The target is phosphoribosylformylglycinamidine synthase subunit PurS from Synechococcus sp. TMED19, possibly one domain of it: MARFHARVQVQLRPSVLDPAGEATRAAAAGLGVEGLQTLRIGKAVELSLDADSEDLAREQVQLLCARLLANPVTENWTMSLEEQKA

The starting binder is a nanobody, its residues numbered sequentially along the chain: EVQLLESGGGLVQAGDSLRLSCAASGRTSDIFEMGWFRQAPGKEREFVAAITRLLGITYYADSVKGRFTISRDNAKNTVYLQMNSLKPEDTAIYYCAARVPIRVSPNTVRGGEYYWGQGTQVTVSS

This is the structural model for those sequences.
């Protein structure tokens, strides 16, 4: 049994409109930030879990990403996994 | 690079059973989940059941719980769908599916592509 730390990024697929990102991009001019061409907003999730191996930890985090953390129709996800040493 | 081959479909009567099989080939070590979807004429493809490769965690659509059982044989890279107490409403093309994450760096993967089989017809007459 070891402890693993995972970092998950969830973002809208490029073809999906991001109204919050566009609103944020447009508001940047009010701060004097000119030339901002693109801005998209996503979710960052950090978690830890205990598992018997890295492969089992990865499967469980992938399962969370695929079925709980990301909307499978509108969002993509990435995850990274590292074992926490004592 | 992952190929899926379904078998076991056919014509049966309501109340009968069928067992579907799906054998995976190619880069099967990257698969984290395999399962089944179905599509009736004029309807969208819908989820039926899935099983994870290592832990064997199973998921079922509400419409099939208690009647269908998904299982696997990892030595053969094959999943099975045992369909009991079949109803006319279960009539559809059944597609095997595999979820395959994409490695983007040594410790990072991206949400996997779906690979689909050709489909196998299941017809349940009343």
């Amino acid at each position: 049994m070891a402890r693993f730390h995972a970092r998950v990024q969830v973002q809208l697929r490029p073809s999906v409109l991001d109204p919050a990102g566009e609103a944020t991009r447009a508001a940047a001019a009010g701060l004097g930030v000119e030339g901002l061409q693109t801005l998209r907003i996503g979710k960052a999730v950090e978690l830890s879990l205990d598992a018997d191996s890295e492969d089992l930890a990865r499967e469980q985090v992938q399962l969370l990403c695929a079925r709980l953390l990301a909307n499978p129709v509108t969002e993509n996800w990435t995850m990274s996994l590292e074992e926490q040493k004592a | 690079e992952v190929q899926l081959l379904e078998s076991g479909g056919g014509l049966v009567q309501a109340g009968d059973s069928l067992r579907l099989s799906c054998a995976a080939s190619g880069r099967t070590s990257d698969i984290f989940e395999m399962g089944w979807f179905r599509q009736a004429p004029g309807k969208e493809r819908e989820f039926v059941a899935a099983i994870t490769r290592l832990l064997g965690i199973t998921y079922y659509a509400d419409s099939v719980k208690g009647r269908f059982t998904i299982s696997r044989d990892n030595a053969k890279n094959t999943v099975y769908l045992q369909m009991n107490s079949l109803k006319p409403e279960d009539t559809a093309i059944y597609y095997c599916a595999a979820r395959v994450p994409i490695r983007v760096s040594p410790n990072t993967v991206r949400g996997g592509e779906y690979y689909w089989g050709q489909g196998t017809q299941v017809t349940v007459s009343s």

Everything said here about structure and binding is computed, not measured: each effect is read from a predicted complex, judged at the interface, and whether any of these designs really binds is unknown.

Trial 1 makes two mutations in the starting design, I57->V in CDR2 and G111->A in CDR3. The pair is expected to bind about as well as the starting design, which remains the best design so far. I57 packs against L63 on a target helix, and V57 still does. G111 pairs backbone to backbone with W77 on a target strand; A111 keeps that hydrogen bond and adds a small side-chain contact with W77. Both changes are small and nonpolar, which probably explains why so little shifts, although binder T52 loses its packing on L63.

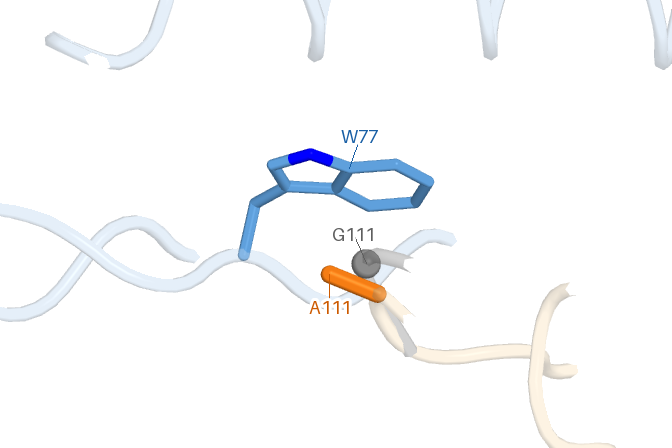
G111->A beside target residue W77, with the old side chain in gray, the new one orange and the target's residues blue. Dashes in these pictures mark polar contacts in a single prediction; the text goes by what most predictions agree on, which may be fewer bonds.

Trial 2 returns to the starting design and combines two CDR3 mutations, N107->G and G111->S. Again the predicted binding is about level, and the best design so far does not change. Position 107 holds a backbone-to-backbone hydrogen bond with L81 of the target, and G107 retains it without any side chain. S111 keeps the backbone pairing with W77, and its side chain adds a hydrogen bond to the backbone of W77. The asparagine side chain therefore seems to matter little here, though with two mutations together a small gain from one could hide a small loss from the other.

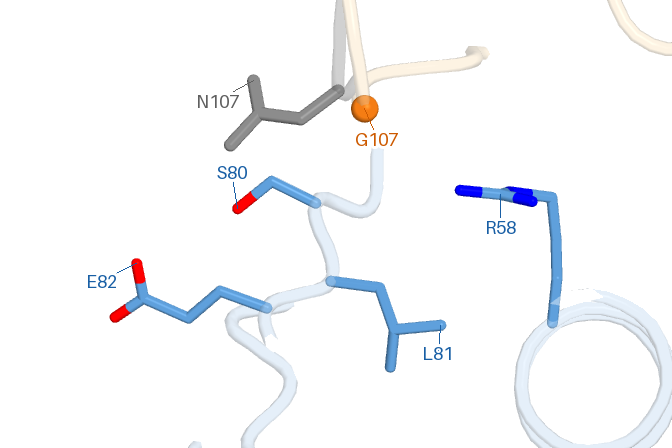
N107->G, shown with target residues R58, S80, L81 and E82.

Trial 3 tests a single CDR2 mutation, I57->P. It is expected to be a far weaker binder, and the starting design stays in place. I57 rests on L63 of the target; with P57, the model no longer settles on a placement it can trust, so there are no new contacts to interpret. V57 was tolerated in company with G111->A, so a slightly smaller side chain is not the likely problem. The rigid ring of proline, which restricts the loop's backbone, is a more plausible one.

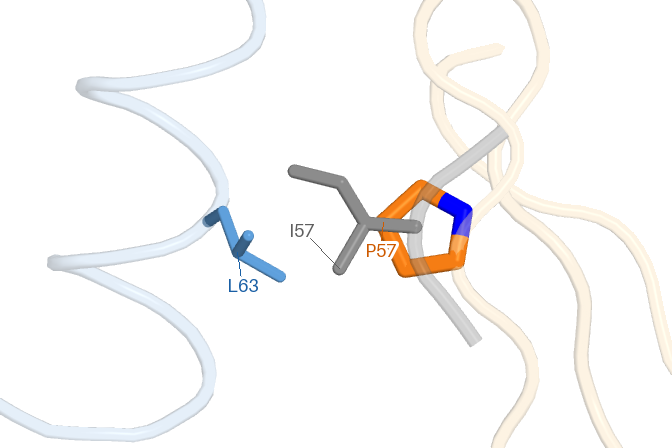
I57->P, shown with target residue L63.

Trial 4 changes two CDR3 arginines, R99->E and R110->S. Together they are expected to give a stronger binder, and this double mutant becomes the best design so far. R99 only grazes A66 and W77 of the target, and E99 makes no lasting contact. R110 packs on T78, and the much smaller S110 still does. Charge may be the reason: the target surface carries R58 and R67, and the mutations remove two positive charges from the binder while adding a negative one. The two were made together, so neither can claim the gain.

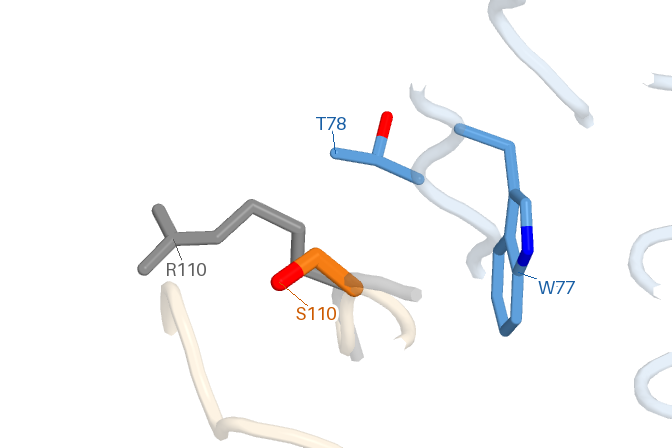
R110->S, shown with target residues W77 and T78.

Trial 5 builds on that design with F32->H in CDR1 and N107->R in CDR3. The result is expected to be a weaker binder and is not carried forward. F32 packs on E59, Q62 and L63 along a target helix. H32 touches the same three residues, and its side chain adds a hydrogen bond to the backbone of E59. R107 pairs through its backbone with L81, where N107 had made only glancing contact. On contacts alone this looks no poorer, so the listed interactions do not explain the loss, and the pair leaves open which mutation is responsible.

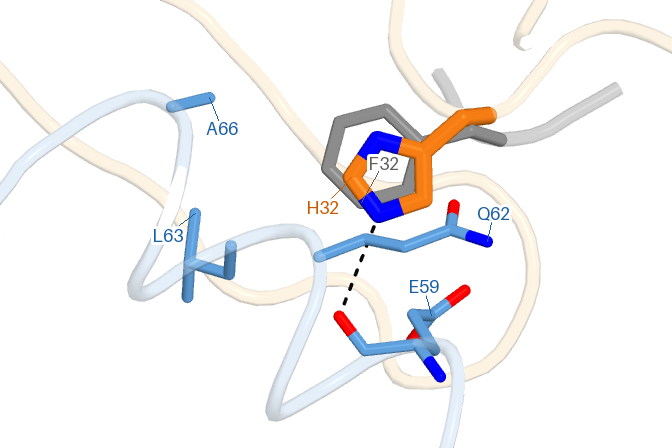
F32->H, shown with target residues E59, Q62, L63 and A66.

Trial 6 makes one mutation at the same CDR1 position, F32->I. It is expected to be a far weaker binder, so the best design so far stands. Of the three target residues F32 packs against, I32 keeps only Q62, losing E59 and L63. Isoleucine is nonpolar too, but it is smaller and has no aromatic ring, which probably leaves this part of the helix poorly covered. Backbone hydrogen bonds from N107 to L81 and from G111 to W77 appear in this model, yet they do not make up the difference.

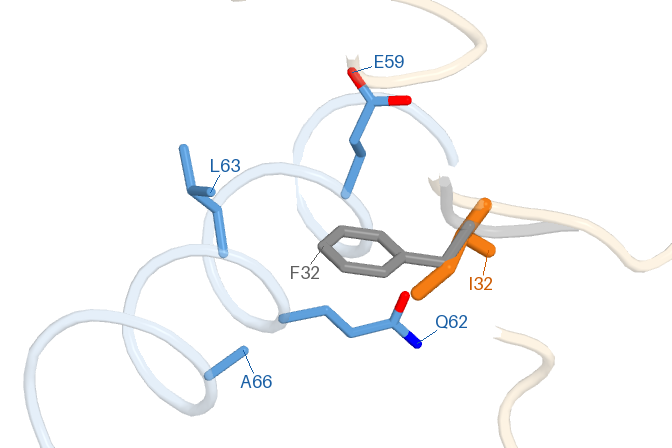
F32->I, shown with target residues E59, Q62, L63 and A66.

Trial 7 pairs D30->S in CDR1 with V109->T in CDR3. This is expected to be a weaker binder, and the best design so far is kept. Neither D30 nor S30 has a lasting contact with the target. V109 does two things at the strand: its backbone hydrogen-bonds with the backbone of M79, and its side chain packs on M79. T109 keeps the first and loses the second. Threonine is close to valine in size but more polar, so a poorer fit against M79 is a reasonable suspicion, though D30->S cannot be excluded as a contributor.

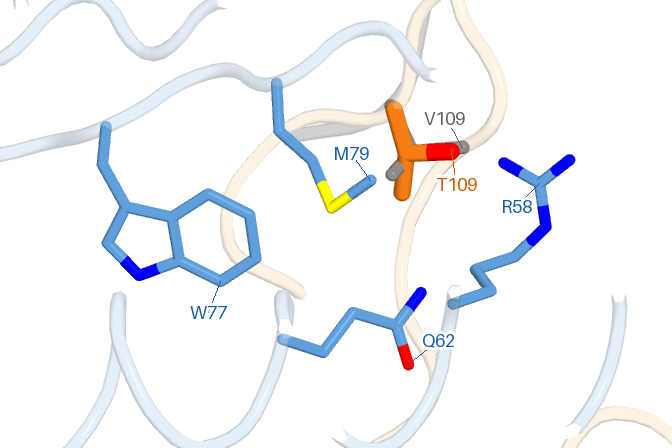
V109->T, shown with target residues R58, Q62, W77 and M79.

Trial 8 revisits that CDR3 position alone, with V109->Y. The predicted binding is about the same, and the best design so far is retained. Y109 also gives up the packing on M79 while keeping the backbone hydrogen bond, but its large aromatic side chain reaches R58 on the target and packs there. That new contact may offset the one lost.

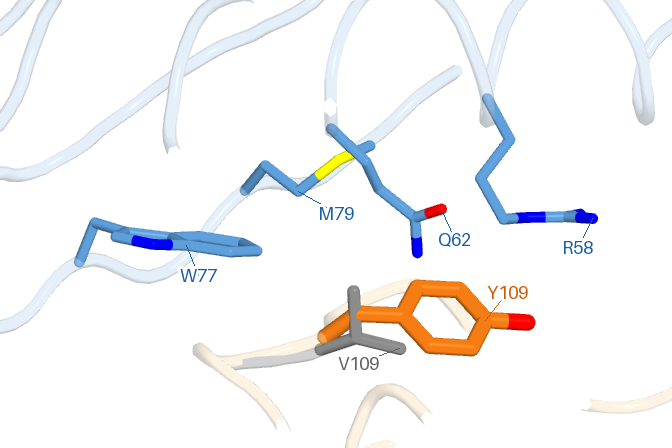
V109->Y, shown with target residues R58, Q62, W77 and M79.

Trial 9 makes one CDR3 mutation, G112->L. It is expected to be a stronger binder and becomes the best design so far, now carrying R99->E, R110->S and G112->L. G112 has no side chain and no lasting contact with the target; L112 packs on W77. A nonpolar side chain beside a large aromatic one is a likely source of the gain. Other contacts shift as well: Y59 packs on L63 and N107 pairs with the backbone of L81, while I57 loses its packing on L63 and R103 comes close to R58, a pairing of like charges.

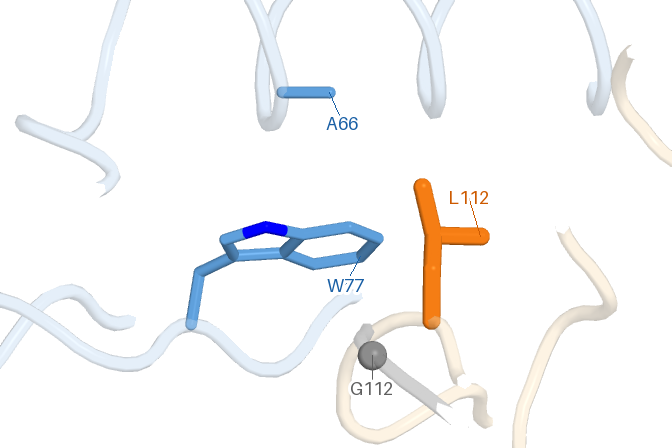
G112->L, shown with target residues A66 and W77.

Trial 10 addresses that last pairing with R103->I in CDR3. Little changes in the predicted binding, and the best design so far remains as it was. R103 sits near R58 of the target, positive beside positive. I103 removes the clash of charge but makes no lasting contact of its own, so the repulsion is perhaps too weak to matter much, and nothing replaces it.

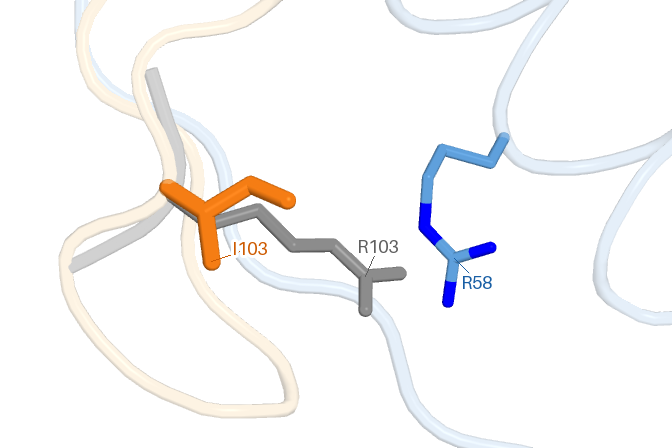
R103->I, shown with target residue R58.

Trial 11 tries I57->V in CDR2 by itself. It comes out about even in predicted binding and is not adopted. In this background I57 only brushes L63, whereas V57 packs on it. Both side chains are nonpolar and similar in size, which fits the small effect and agrees with the earlier pairing with G111->A.

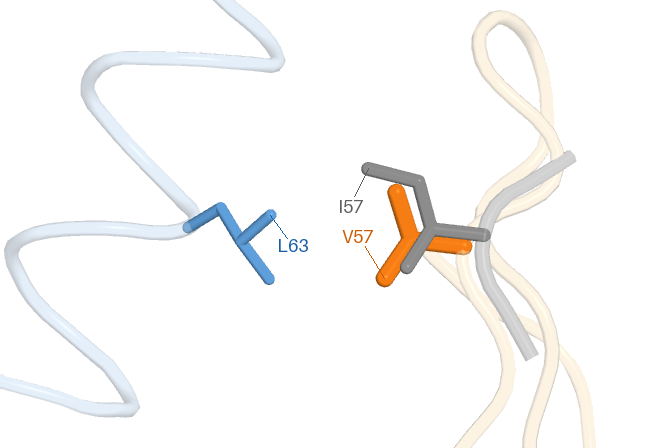
I57->V, shown with target residue L63.

Trial 12 places proline in CDR3, G111->P. It is expected to be a far weaker binder, and the best design so far is unchanged. G111 contributes a backbone-to-backbone hydrogen bond with W77. With P111 the model again finds no placement it can commit to. Alanine and serine were both accommodated here, each alongside another mutation, so a side chain as such does not seem to be the obstacle; proline's restricted backbone probably is.

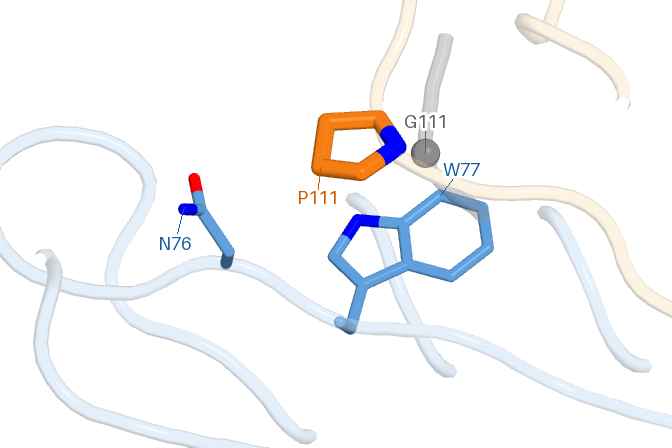
G111->P, shown with target residues N76 and W77.

Trial 13 shortens a CDR2 side chain, L54->A. It is expected to be a weaker binder, and the best design so far carries on. L54 packs on D55, L56 and E59 of the target, and its backbone hydrogen-bonds to E59. A54 keeps that hydrogen bond and some packing on E59 but no longer packs on D55 or L56. The smaller side chain likely covers too little of the surface.

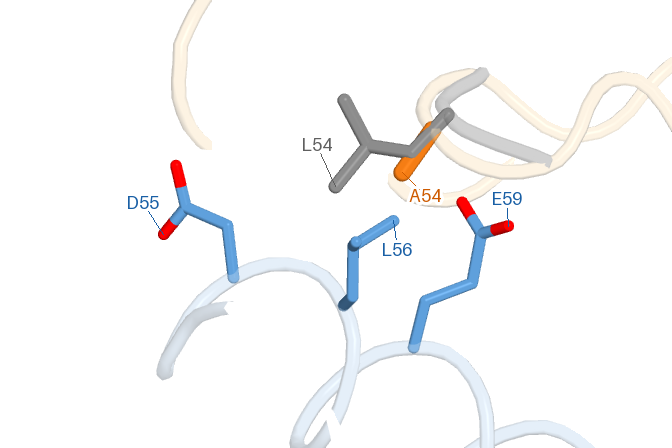
L54->A, shown with target residues D55, L56 and E59.

Trial 14 returns to CDR1 with F32->S. It is expected to be a weaker binder and is set aside. Where F32 packs on E59, Q62 and L63, S32 just skims E59 and Q62 and misses L63. Serine is small and polar, and probably cannot replace the broad nonpolar surface of phenylalanine.

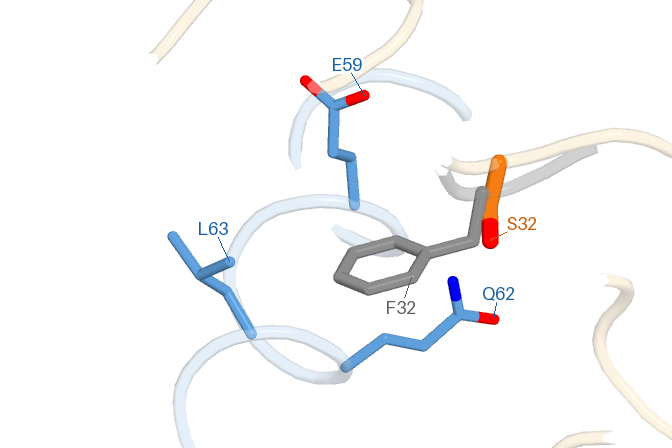
F32->S, shown with target residues E59, Q62 and L63.

Trial 15 gives the same position a nonpolar side chain larger than serine's, F32->L. This too is expected to be a weaker binder, leaving the best design so far as it is. L32 packs on the same E59, Q62 and L63 as F32 does. Nearby, T52 gains packing on L63 while Y59 loses it. With the direct contacts preserved, the missing aromatic ring is a possible reason, but the contacts do not settle it.

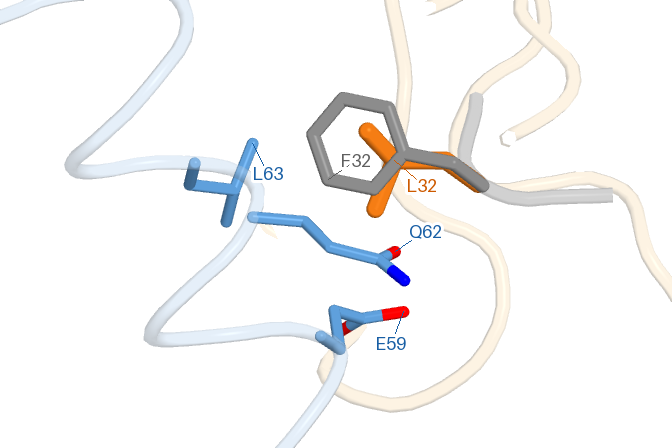
F32->L, shown with target residues E59, Q62 and L63.

Trial 16 removes a charge from CDR1 with E33->A. It is expected to be a stronger binder and becomes the best design so far. E33 forms a salt bridge with R67 of the target; A33 barely reaches that residue. Elsewhere, I57 regains its packing on L63 and L55 loses its packing on E59. Losing a salt bridge would ordinarily be expected to cost affinity, so these contacts do not explain the predicted gain.

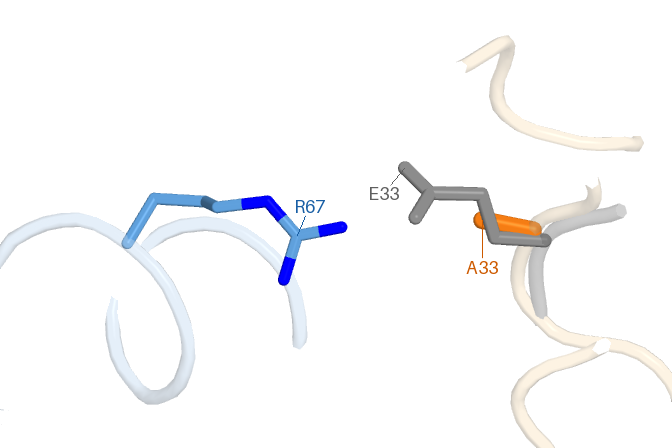
E33->A, shown with target residue R67.

The overall best is this last design, carrying E33->A, R99->E, R110->S and G112->L, and it is expected to be a much stronger binder than the starting one: EVQLLESGGGLVQAGDSLRLSCAASGRTSDIFAMGWFRQAPGKEREFVAAITRLLGITYYADSVKGRFTISRDNAKNTVYLQMNSLKPEDTAIYYCAAEVPIRVSPNTVSGLEYYWGQGTQVTVSS

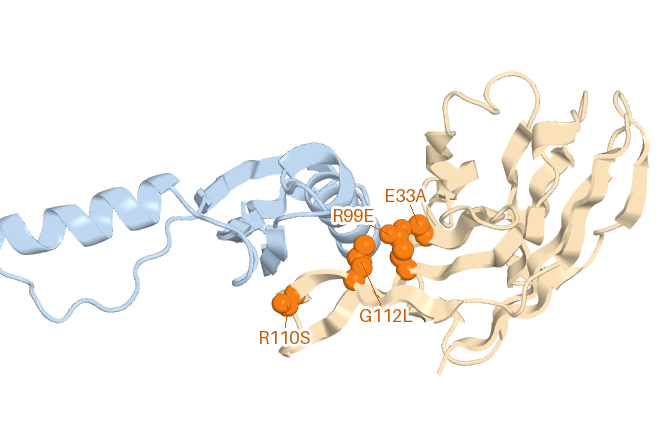
The whole final complex, with the target in pale blue, the binder in pale orange and the side chains that differ from the start as orange spheres.

The predictions favor a binder that covers the target helix around L56, E59, Q62 and L63 with nonpolar side chains and lines CDR3 up along the strand from W77 to L81. Position 32 is the most demanding: phenylalanine outdoes isoleucine, leucine and serine on their own, and histidine also did worse, though alongside N107->R. Position 54 wants leucine's bulk rather than alanine. Position 57 accepts isoleucine or valine.

In CDR3, leucine at 112 is favored for its contact with W77. Position 109 takes valine or tyrosine; threonine looks poorer, with some doubt because D30->S came with it. Position 111 serves mainly through its backbone, and small residues seem acceptable there. Position 107 tolerates glycine, at least beside G111->S, and 103 can be arginine or isoleucine.

On charge, the target's R58 and R67 seem a poor place for extra positive side chains. Glutamate at 99 and serine at 110 are favored as a pair, and in the final model E99 forms a salt bridge with R67 while S110 hydrogen-bonds to T78. That bridge may help explain why E33 can be spared, but no trial tests it. What to avoid most clearly is proline at 57 or 111, and anything at 32 that gives up phenylalanine's broad aromatic surface.